Q: What is the target?

A: A protein from Micromonosporaceae, annotated as containing the C-terminal domain of the type VI secretion immunity protein Tdi1. The site spans strands, helices and loops, with acidic side chains among hydrophobic ones.

Q: The target sequence is: MELTKTFTEEQYAAALASWSWLDLHGKTPRFTSLFGDVFLEAEDGTWWQLNTFEGELFQEWPDTATLAAVLNTEDGQDQFLLGGLAMAAFHRRRLRLGGDDIYAWAPPPIVTDSFSVDEIAVFGFVAVVSTAGQFHQQIRAGAWDHGHRDGSGPVDGEAGPYGV

The starting nanobody, numbered sequentially like the target, is: QVQLQESGGGLVQAGGSLRLSCATSTHSLRNYFMAWFRQAPGKEREFVAVLKGYYGRTDYANSVKNRFTISRDNAKNTVYLQMNSLKPEDTAVYYCAAVAYSGDSTSPESYNNWGQGTQVTVSS

The two are predicted to dock like this:
Amino acid sequence: MELTKTFTEEQYAAALASWSWLDLHGKTPRFTSLFGDVFLEAEDGTWWQLNTFEGELFQEWPDTATLAAVLNTEDGQDQFLLGGLAMAAFHRRRLRLGGDDIYAWAPPPIVTDSFSVDEIAVFGFVAVVSTAGQFHQQIRAGAWDHGHRDGSGPVDGEAGPYGV
Amino acid sequence: QVQLQESGGGLVQAGGSLRLSCATSTHSLRNYFMAWFRQAPGKEREFVAVLKGYYGRTDYANSVKNRFTISRDNAKNTVYLQMNSLKPEDTAVYYCAAVAYSGDSTSPESYNNWGQGTQVTVSS
């Protein structure tokens, strides 16, 4: 099972526009997990992960050789590509991805504290990742208080991830 | 496989405190659910505490709530269990466990990486 996808330059630009509050300058998206995490190569050859569940940009690996060594292991695939959950979505849930689609949780794990296979569904890459960027920006600004909501927010239990 | 090694167990009087440590072989605890389980003689392995990935959210078994605290030091790739107000009922072998993201973080079956355990004995 292929555990990564690539999208067009236009799709990456649209998806990442809402993440401009992180330092994406000089970092080029190269591939994406089946769950919408974006892996970027910096101009200095370092590799970065935009983790769209947690709303963070991590410097992960110093070079491509280290990236390849990690992602060619089962543990690296589980940790960074959610390989076990992808296999469960595909085989147990029989969820199929179109060219523009990813797996995502509805409701999102930041609301539920859960990465349940039963809550995985198929959504558009651009819609999910762009909405996640807006949601996480609001959390950083203090609009979201861990597990409690006192007004309108990005959470909608019936639509899709982040209300999309 | 992520290697896990518990330490800090021992004999303590009721009302005392211990801190357990779980050293990991990974360079990053990010994206892992890290948990403590315990097993008393003749009993099944039971959930104690979990730290749920990057969000830092925690959950505790009712029997240890407000007495135990799970935490981590990402620079040292180490998870801790601070155990206060210990009772004889807390006597068990304590296990550290890990899994990349989980839907059922309180079930032992959800975890695929386990330490060897450390004995905690609370005398009356």
């Amino acid at each position: 099972m292929e555990l990564t996808k690539t999208f067009t330059e236009e799709q990456y630009a649209a998806a990442l526009a809402s993440w401009s509050w992180l330092d994406l300058h000089g970092k080029t998206p190269r591939f994406t997990s089946l769950f919408g995490d974006v892996f970027l190569e910096a101009e200095d050859g370092t590799w970065w992960q935009l983790n769209t569940f947690e709303g963070e940009l991590f410097q992960e690996w110093p070079d491509t050789a280290t990236l390849a060594a990690v992602l060619n292991t089962e543990d690296g695939q589980d940790q960074f590509l959610l390989g076990g959950l992808a296999m469960a979505a595909f085989h147990r849930r029989r969820l199929r991805l179109g060219g523009d689609d990813i797996y995502a949780w509805a409701p999102p794990p930041i609301v539920t504290d859960s990465f349940s296979v039963d809550e995985i569904a198929v959504f558009g890459f651009v819609a999910v990742v762009s909405t996640a960027g807006q949601f996480h920006q609001q959390i950083r600004a203090g609009a979201w208080d861990h597990g409690h909501r006192d007004g309108s927010g990005p959470v909608d239990g019936e639509a899709g991830p982040y209300g999309v | 496989q992520v290697q896990l090694q518990e330490s800090g167990g021992g004999l303590v009087q009721a009302g005392g405190s211990l801190r357990l440590s779980c050293a990991t072989s990974t360079h990053s605890l990010r994206n892992y659910f890290m948990a403590w389980f315990r097993q008393a003689p003749g009993k099944e392995r039971e959930f104690v505490a979990v730290l749920k990935g990057y969000y830092g959210r925690t959950d505790y078994a009712n029997s240890v709530k407000n007495r135990f605290t799970i935490s981590r030091d990402n620079a040292k790739n180490t998870v801790y269990l601070q155990m206060n107000s210990l009772k004889p009922e807390d006597t068990a072998v304590y296990y550290c466990a890990a899994v990349a993201y989980s839907g059922d973080s309180t079930s032992p079956e959800s975890y695929n990486n386990w330490g060897q355990g450390t004995q905690v004995t609370v005398s009356s």

How do they meet?

A: CDR1 lies against target Q79, F58 and E60, CDR2 against E54, E56, I110 and D113, and CDR3 against D78, L82 and F115. All structures and binding effects here come from computation, not measurement.

Q: How does the nanobody's Y55→W + Y101→F look for binding?

A: Poor; predicted binding deteriorates. W55 still touches target I110 but trades packing on E54 for a backbone hydrogen bond. F101, lacking the hydroxyl, keeps target F115 but loses L82 and the hydrogen bonds to N51 and E54, a plausible cost. The starting design remains the current lead.

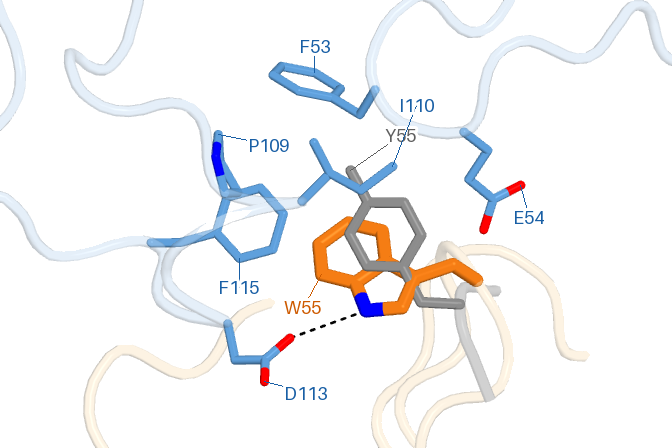
Y55→W near target E54 and I110, with the old side chain gray, the new one orange and target residues blue. Dashes in these pictures mark polar contacts in a single prediction; some don't hold up in repeat predictions, and the text doesn't count them.

Q: What does Y55→H + A100→G do to affinity?

A: It raises predicted affinity greatly. In CDR2, H55 keeps target E54 and I110, adds E56 and hydrogen-bonds to the E54 backbone. In CDR3, G100 only grazes target D78, where alanine packed. The pose shifts, bringing binder N31 onto target F80 and binder Y32 onto D75, while some earlier hydrogen bonds disappear. Smaller side chains may allow better seating, though neither mutation earns the credit alone. This becomes the current lead.

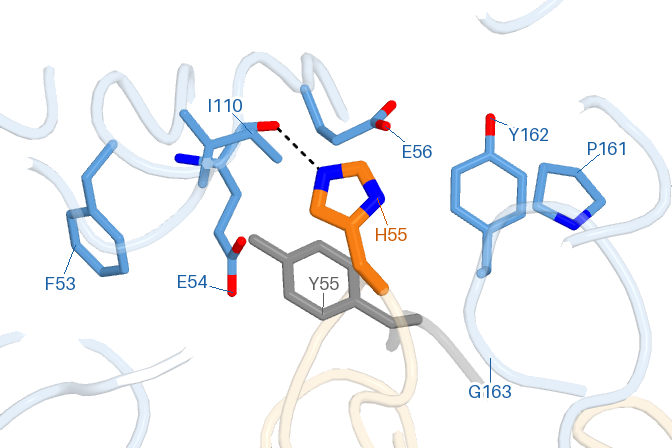
Y55→H beside target E54, E56 and I110.

Q: Would Y54→V + S102→H be preferred over the current lead?

A: Yes, it is predicted to bind better, and both mutations carry forward. CDR2's V54 retains packing on target E54 and E56 and adds F58, a natural partner for a compact hydrophobic group. H102, like the serine, hardly meets target L85 and F115. Binder G100 also gains a backbone hydrogen bond to target D78, although H55 slips off I110.

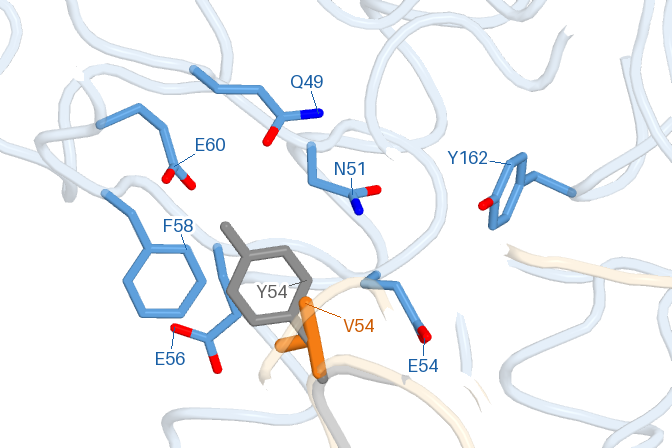
Y54→V among target E54, E56 and F58.

Q: Up, down or flat: how does T26→N + V54→Y affect binding?

A: Down, by prediction, so the current lead stands. In CDR1, N26 merely brushes target Q79, where threonine had no steady contact. Y54 hydrogen-bonds to target E56 but gives up F58, suggesting that the hydrophobic contact is worth more.

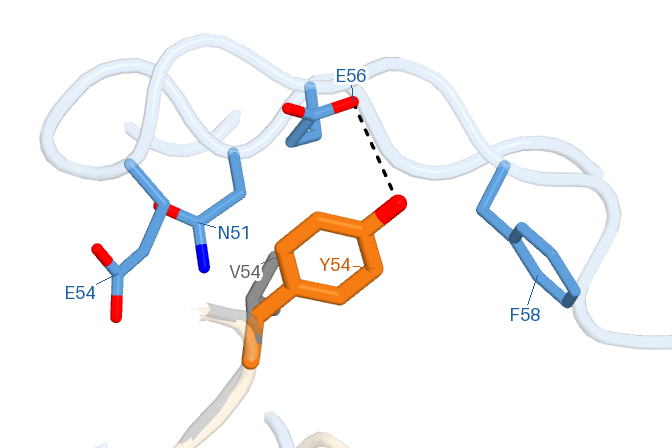
V54→Y near target E54, E56 and F58.

Q: How does K52→R + V54→Y look?

A: Very poor; predicted binding falls sharply, with no reliable pose. In the current lead, CDR2's K52 hydrogen-bonds to the backbone of target D113, and V54 touches F58. Tyrosine 54 features in the previous decline too, so the bulkier arginine may compound that problem.

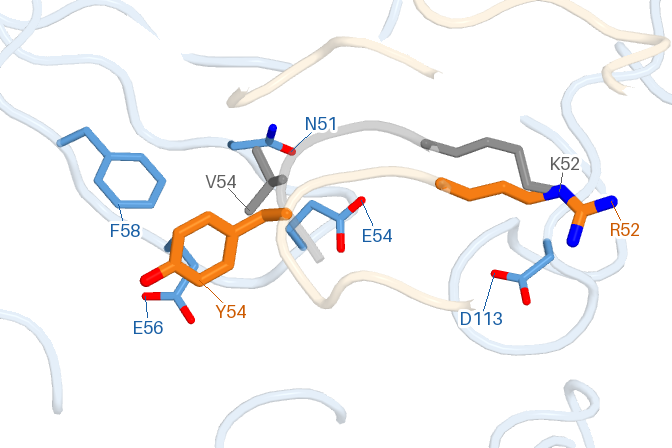
V54→Y and K52→R with target E54, E56, F58 and D113.

Q: What happens to affinity with N31→M + Y32→R?

A: Predicted affinity drops steeply, and the placement becomes uncertain. In the current lead, CDR1's N31 hydrogen-bonds to target Q49 and rests on Q79 and F80, while Y32 hydrogen-bonds to Q79. Methionine lacks the polar amide, and arginine changes both shape and charge; either could unsettle the loop.

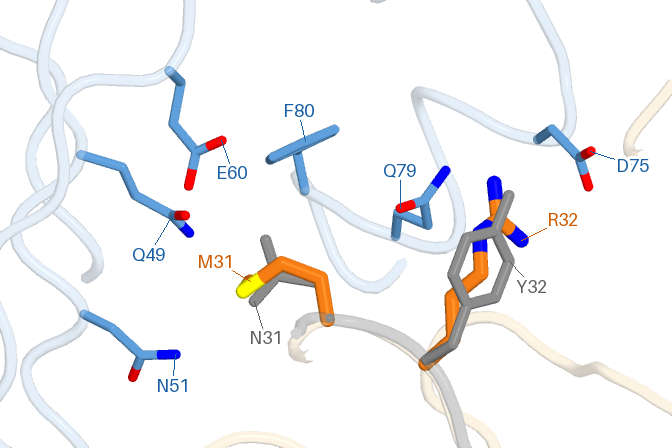
N31→M and Y32→R, laid onto the earlier design's pose, near target Q49, Q79 and F80.

Q: Would Y32→E + G103→D be preferred?

A: Yes, modelled binding is better, making this the current lead. E32 preserves the hydrogen bond and packing with target Q79. Where CDR3's glycine barely reached the surface, D103 forms a salt bridge with target R92, packs on S116 and V117, and hydrogen-bonds to the V117 backbone. That looks like the main gain, but binder V2, T26 and H27 also pick up contacts with target D75, Q79 and V70, respectively.

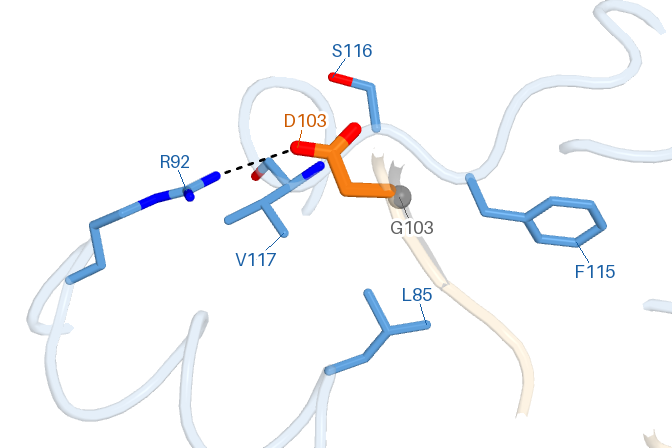
G103→D near target R92, S116 and V117.

Q: Up, down or flat for E32→Y + G100→A?

A: Down in the prediction, so these reversions are dropped. Y32 adds a hydrogen bond to target D75, while A100 replaces the backbone hydrogen bond to D78 with packing. The pose shifts, and binder V2 and T26 lose their bonds to target D75 and Q79. Even a methyl group at 100 may alter how the loop sits.

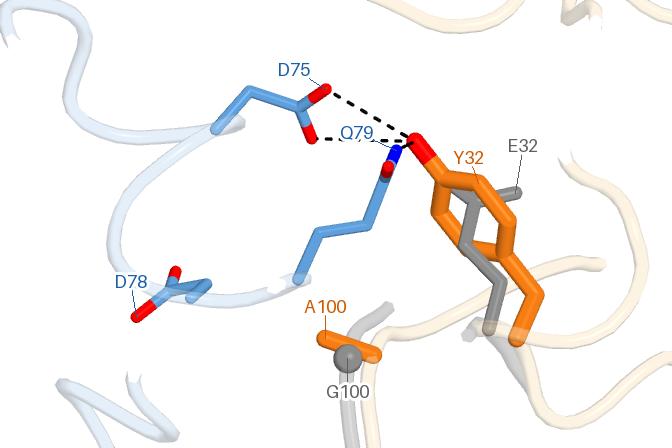
E32→Y and G100→A beside target D75, D78 and Q79.

Q: How does R57→S + Y101→H look?

A: Very poor; computed binding deteriorates greatly, and no dependable pose emerges. In the current lead, CDR2's R57 forms salt bridges with target E54 and D113 and hydrogen-bonds to the P109 backbone. Y101 lies against target F53, L82 and F115 and hydrogen-bonds to E54. Serine has neither arginine's charge nor its reach, and histidine offers a smaller ring.

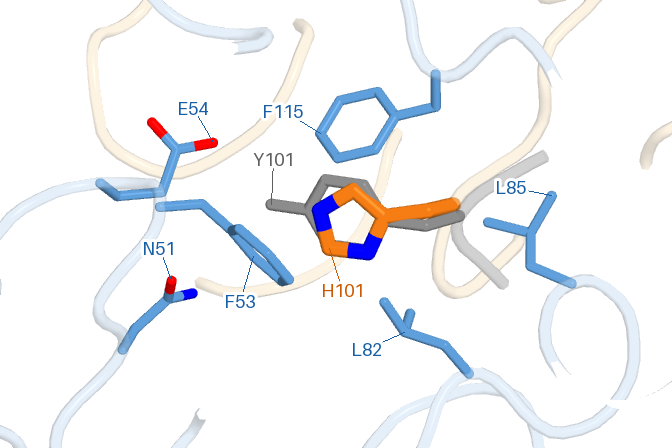
Y101→H near target F53, E54, L82 and F115.

Q: What does H55→R + T58→I do to affinity?

A: It greatly reduces predicted affinity. R55 keeps target E54 and I110 and gains a salt bridge with E56, while binder position 58 makes no steady contact either way. However, binder R57 loses its salt bridge to target E54 and its packing on F115. Perhaps the new arginine disturbs its neighbor, or isoleucine reshapes CDR2.

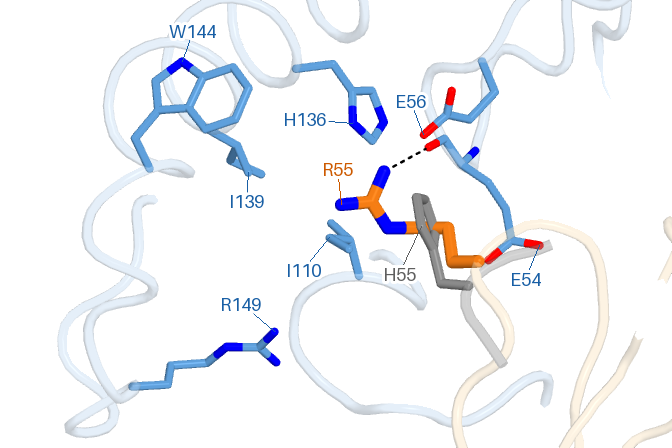
H55→R beside target E54, E56 and I110.

Q: Would T26→Y + G100→T be preferred?

A: No, the current lead is predicted to bind far better. Y26 loses threonine's hydrogen bond to target Q79. T100 loses the backbone bond to target D78 and only skims that area. Binder R57 again gives up its E54 salt bridge. As with alanine, a side chain at 100 seems unwelcome.

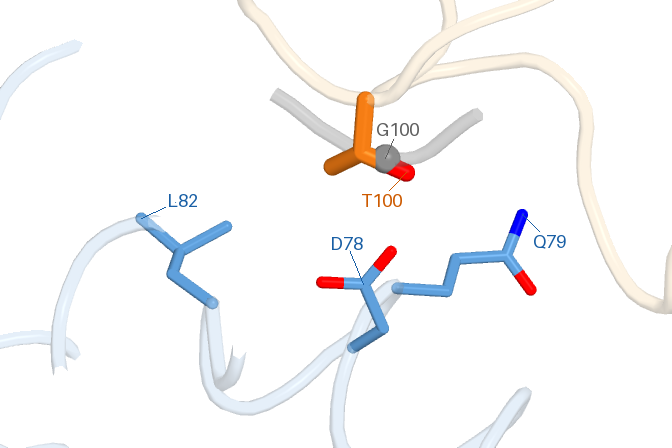
G100→T near target D78, Q79 and L82.

Q: Up, down or flat for R30→Y + D103→E?

A: Far down, as modelled, with no trustworthy pose. In the current lead, CDR1's R30 lies on target F58 and pairs with E60, a salt bridge tyrosine cannot make. Glutamate at 103 keeps the charge, but may be too long to fit target R92 and V117 as aspartate does.

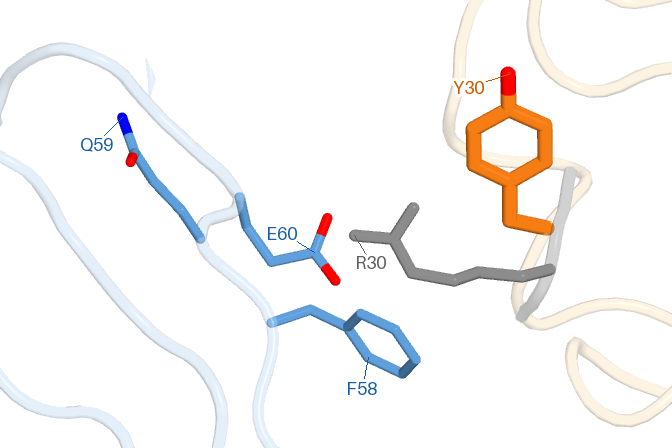
R30→Y, laid onto the earlier design's pose, near target F58, Q59 and E60.

Q: How does T26→N + R57→V look?

A: Very poor, with much weaker predicted binding. N26 lets go of target Q79. V57 still touches target D113, but the salt bridges and the contacts with P109 and F115 vanish. Asparagine 26 also appears in an earlier, smaller decline, so losing the arginine may explain the severity.

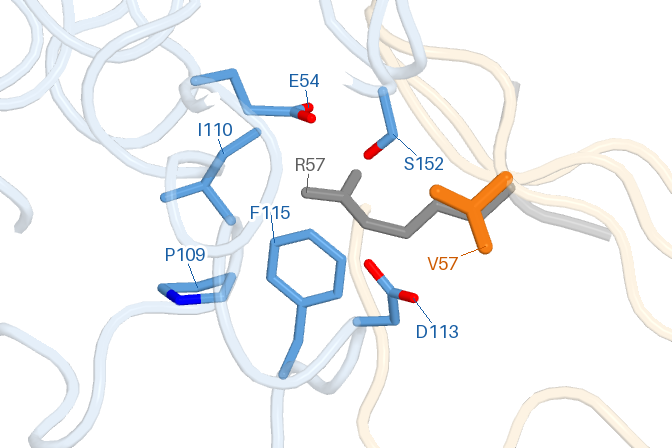
R57→V near target E54, P109, D113 and F115.

Q: And affinity with R30→K + R57→W?

A: Predicted affinity is greatly reduced. K30 stays positive yet loses target E60 and F58. W57 spreads over target E54, P109, I110, D113 and F115 without any salt bridge. Broad packing apparently cannot make up for the charge pairs lost at both positions.

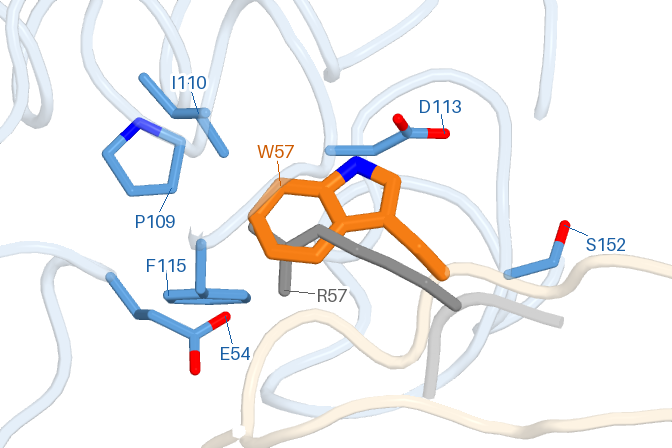
R57→W among target E54, P109, I110, D113 and F115.

Q: Would F33→I + L51→Y be preferred?

A: No, its predicted binding is far weaker. CDR1's F33 rests on target F115, and I33 loses that aromatic contact. Binder position 51 has no steady target contact before or after, so any effect of tyrosine is probably indirect. Binder V2 and T26 also release target D75 and Q79.

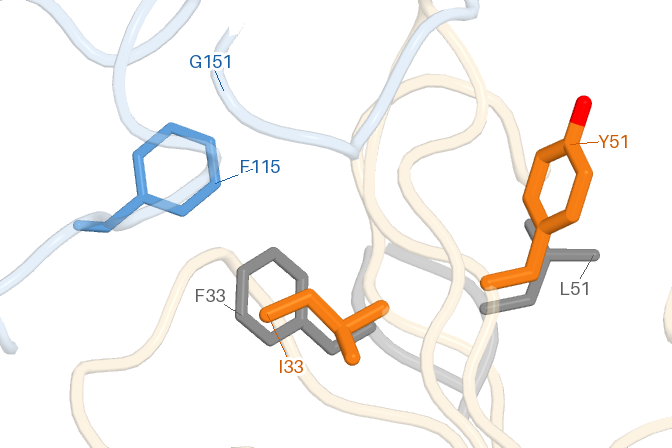
F33→I and L51→Y with target F115 and G151.

Q: Up, down or flat for S28→A + F33→Y?

A: Sharply down in the prediction, and the pose is unresolved. In the current lead, CDR1's S28 touches target F80 and bonds to Q79 through its backbone, which alanine could also do. Y33 keeps the ring that meets target F115 but adds a hydroxyl. These contacts do not explain so large a loss.

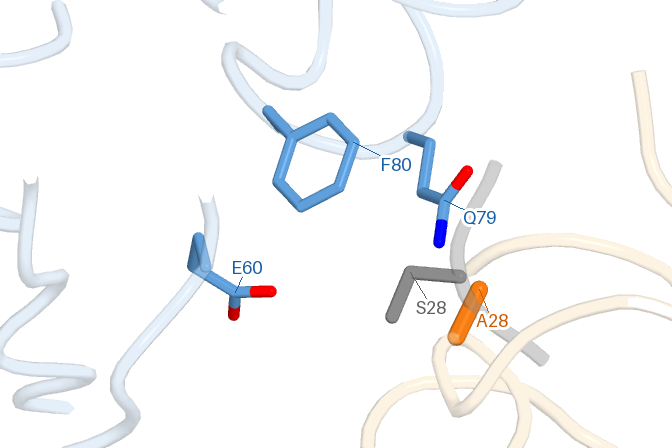
S28→A near target E60, Q79 and F80.

Q: Which design is best overall?

A: The one from step seven, carrying Y32→E + Y54→V + Y55→H + A100→G + S102→H + G103→D. It has a confident modelled interface and far better predicted binding than the start.

Its sequence is: QVQLQESGGGLVQAGGSLRLSCATSTHSLRNEFMAWFRQAPGKEREFVAVLKGVHGRTDYANSVKNRFTISRDNAKNTVYLQMNSLKPEDTAVYYCAAVGYHDDSTSPESYNNWGQGTQVTVSS

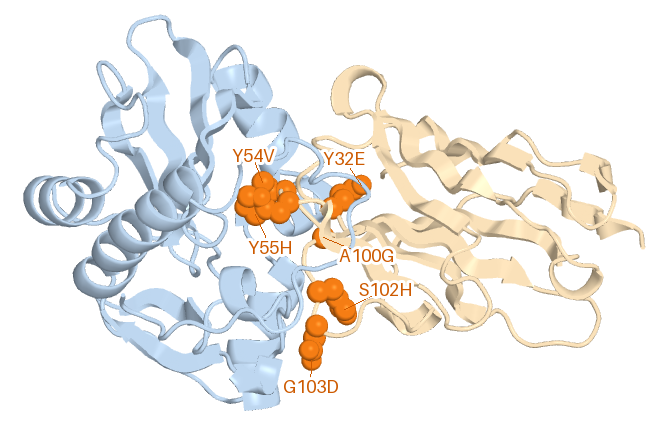
The whole final complex, target pale blue and binder pale orange, with side chains that differ from the start as orange spheres.

Q: What does this target want from a binder?

A: Mutations come in pairs here, so individual preferences are inferences. The predictions favor well-placed charges: binder R30 against target E60, R57 between target E54 and D113, and D103 against target R92. They favor aromatic F33 and Y101 around target F115, with the tyrosine hydroxyl reaching target E54. In CDR1, T26, the H27 and S28 backbones, and E32 hydrogen-bond to target Q79, with N31 packed alongside. Elsewhere, modest size is favored: valine at 54 against target F58, histidine at 55, and glycine at 100 beside target D78.

The predictions argue against replacing either arginine, enlarging positions 54, 55 or 100, and trusting similar-looking swaps at 33, 52, 101 or 103. A new contact is no bargain if established ones are lost with it.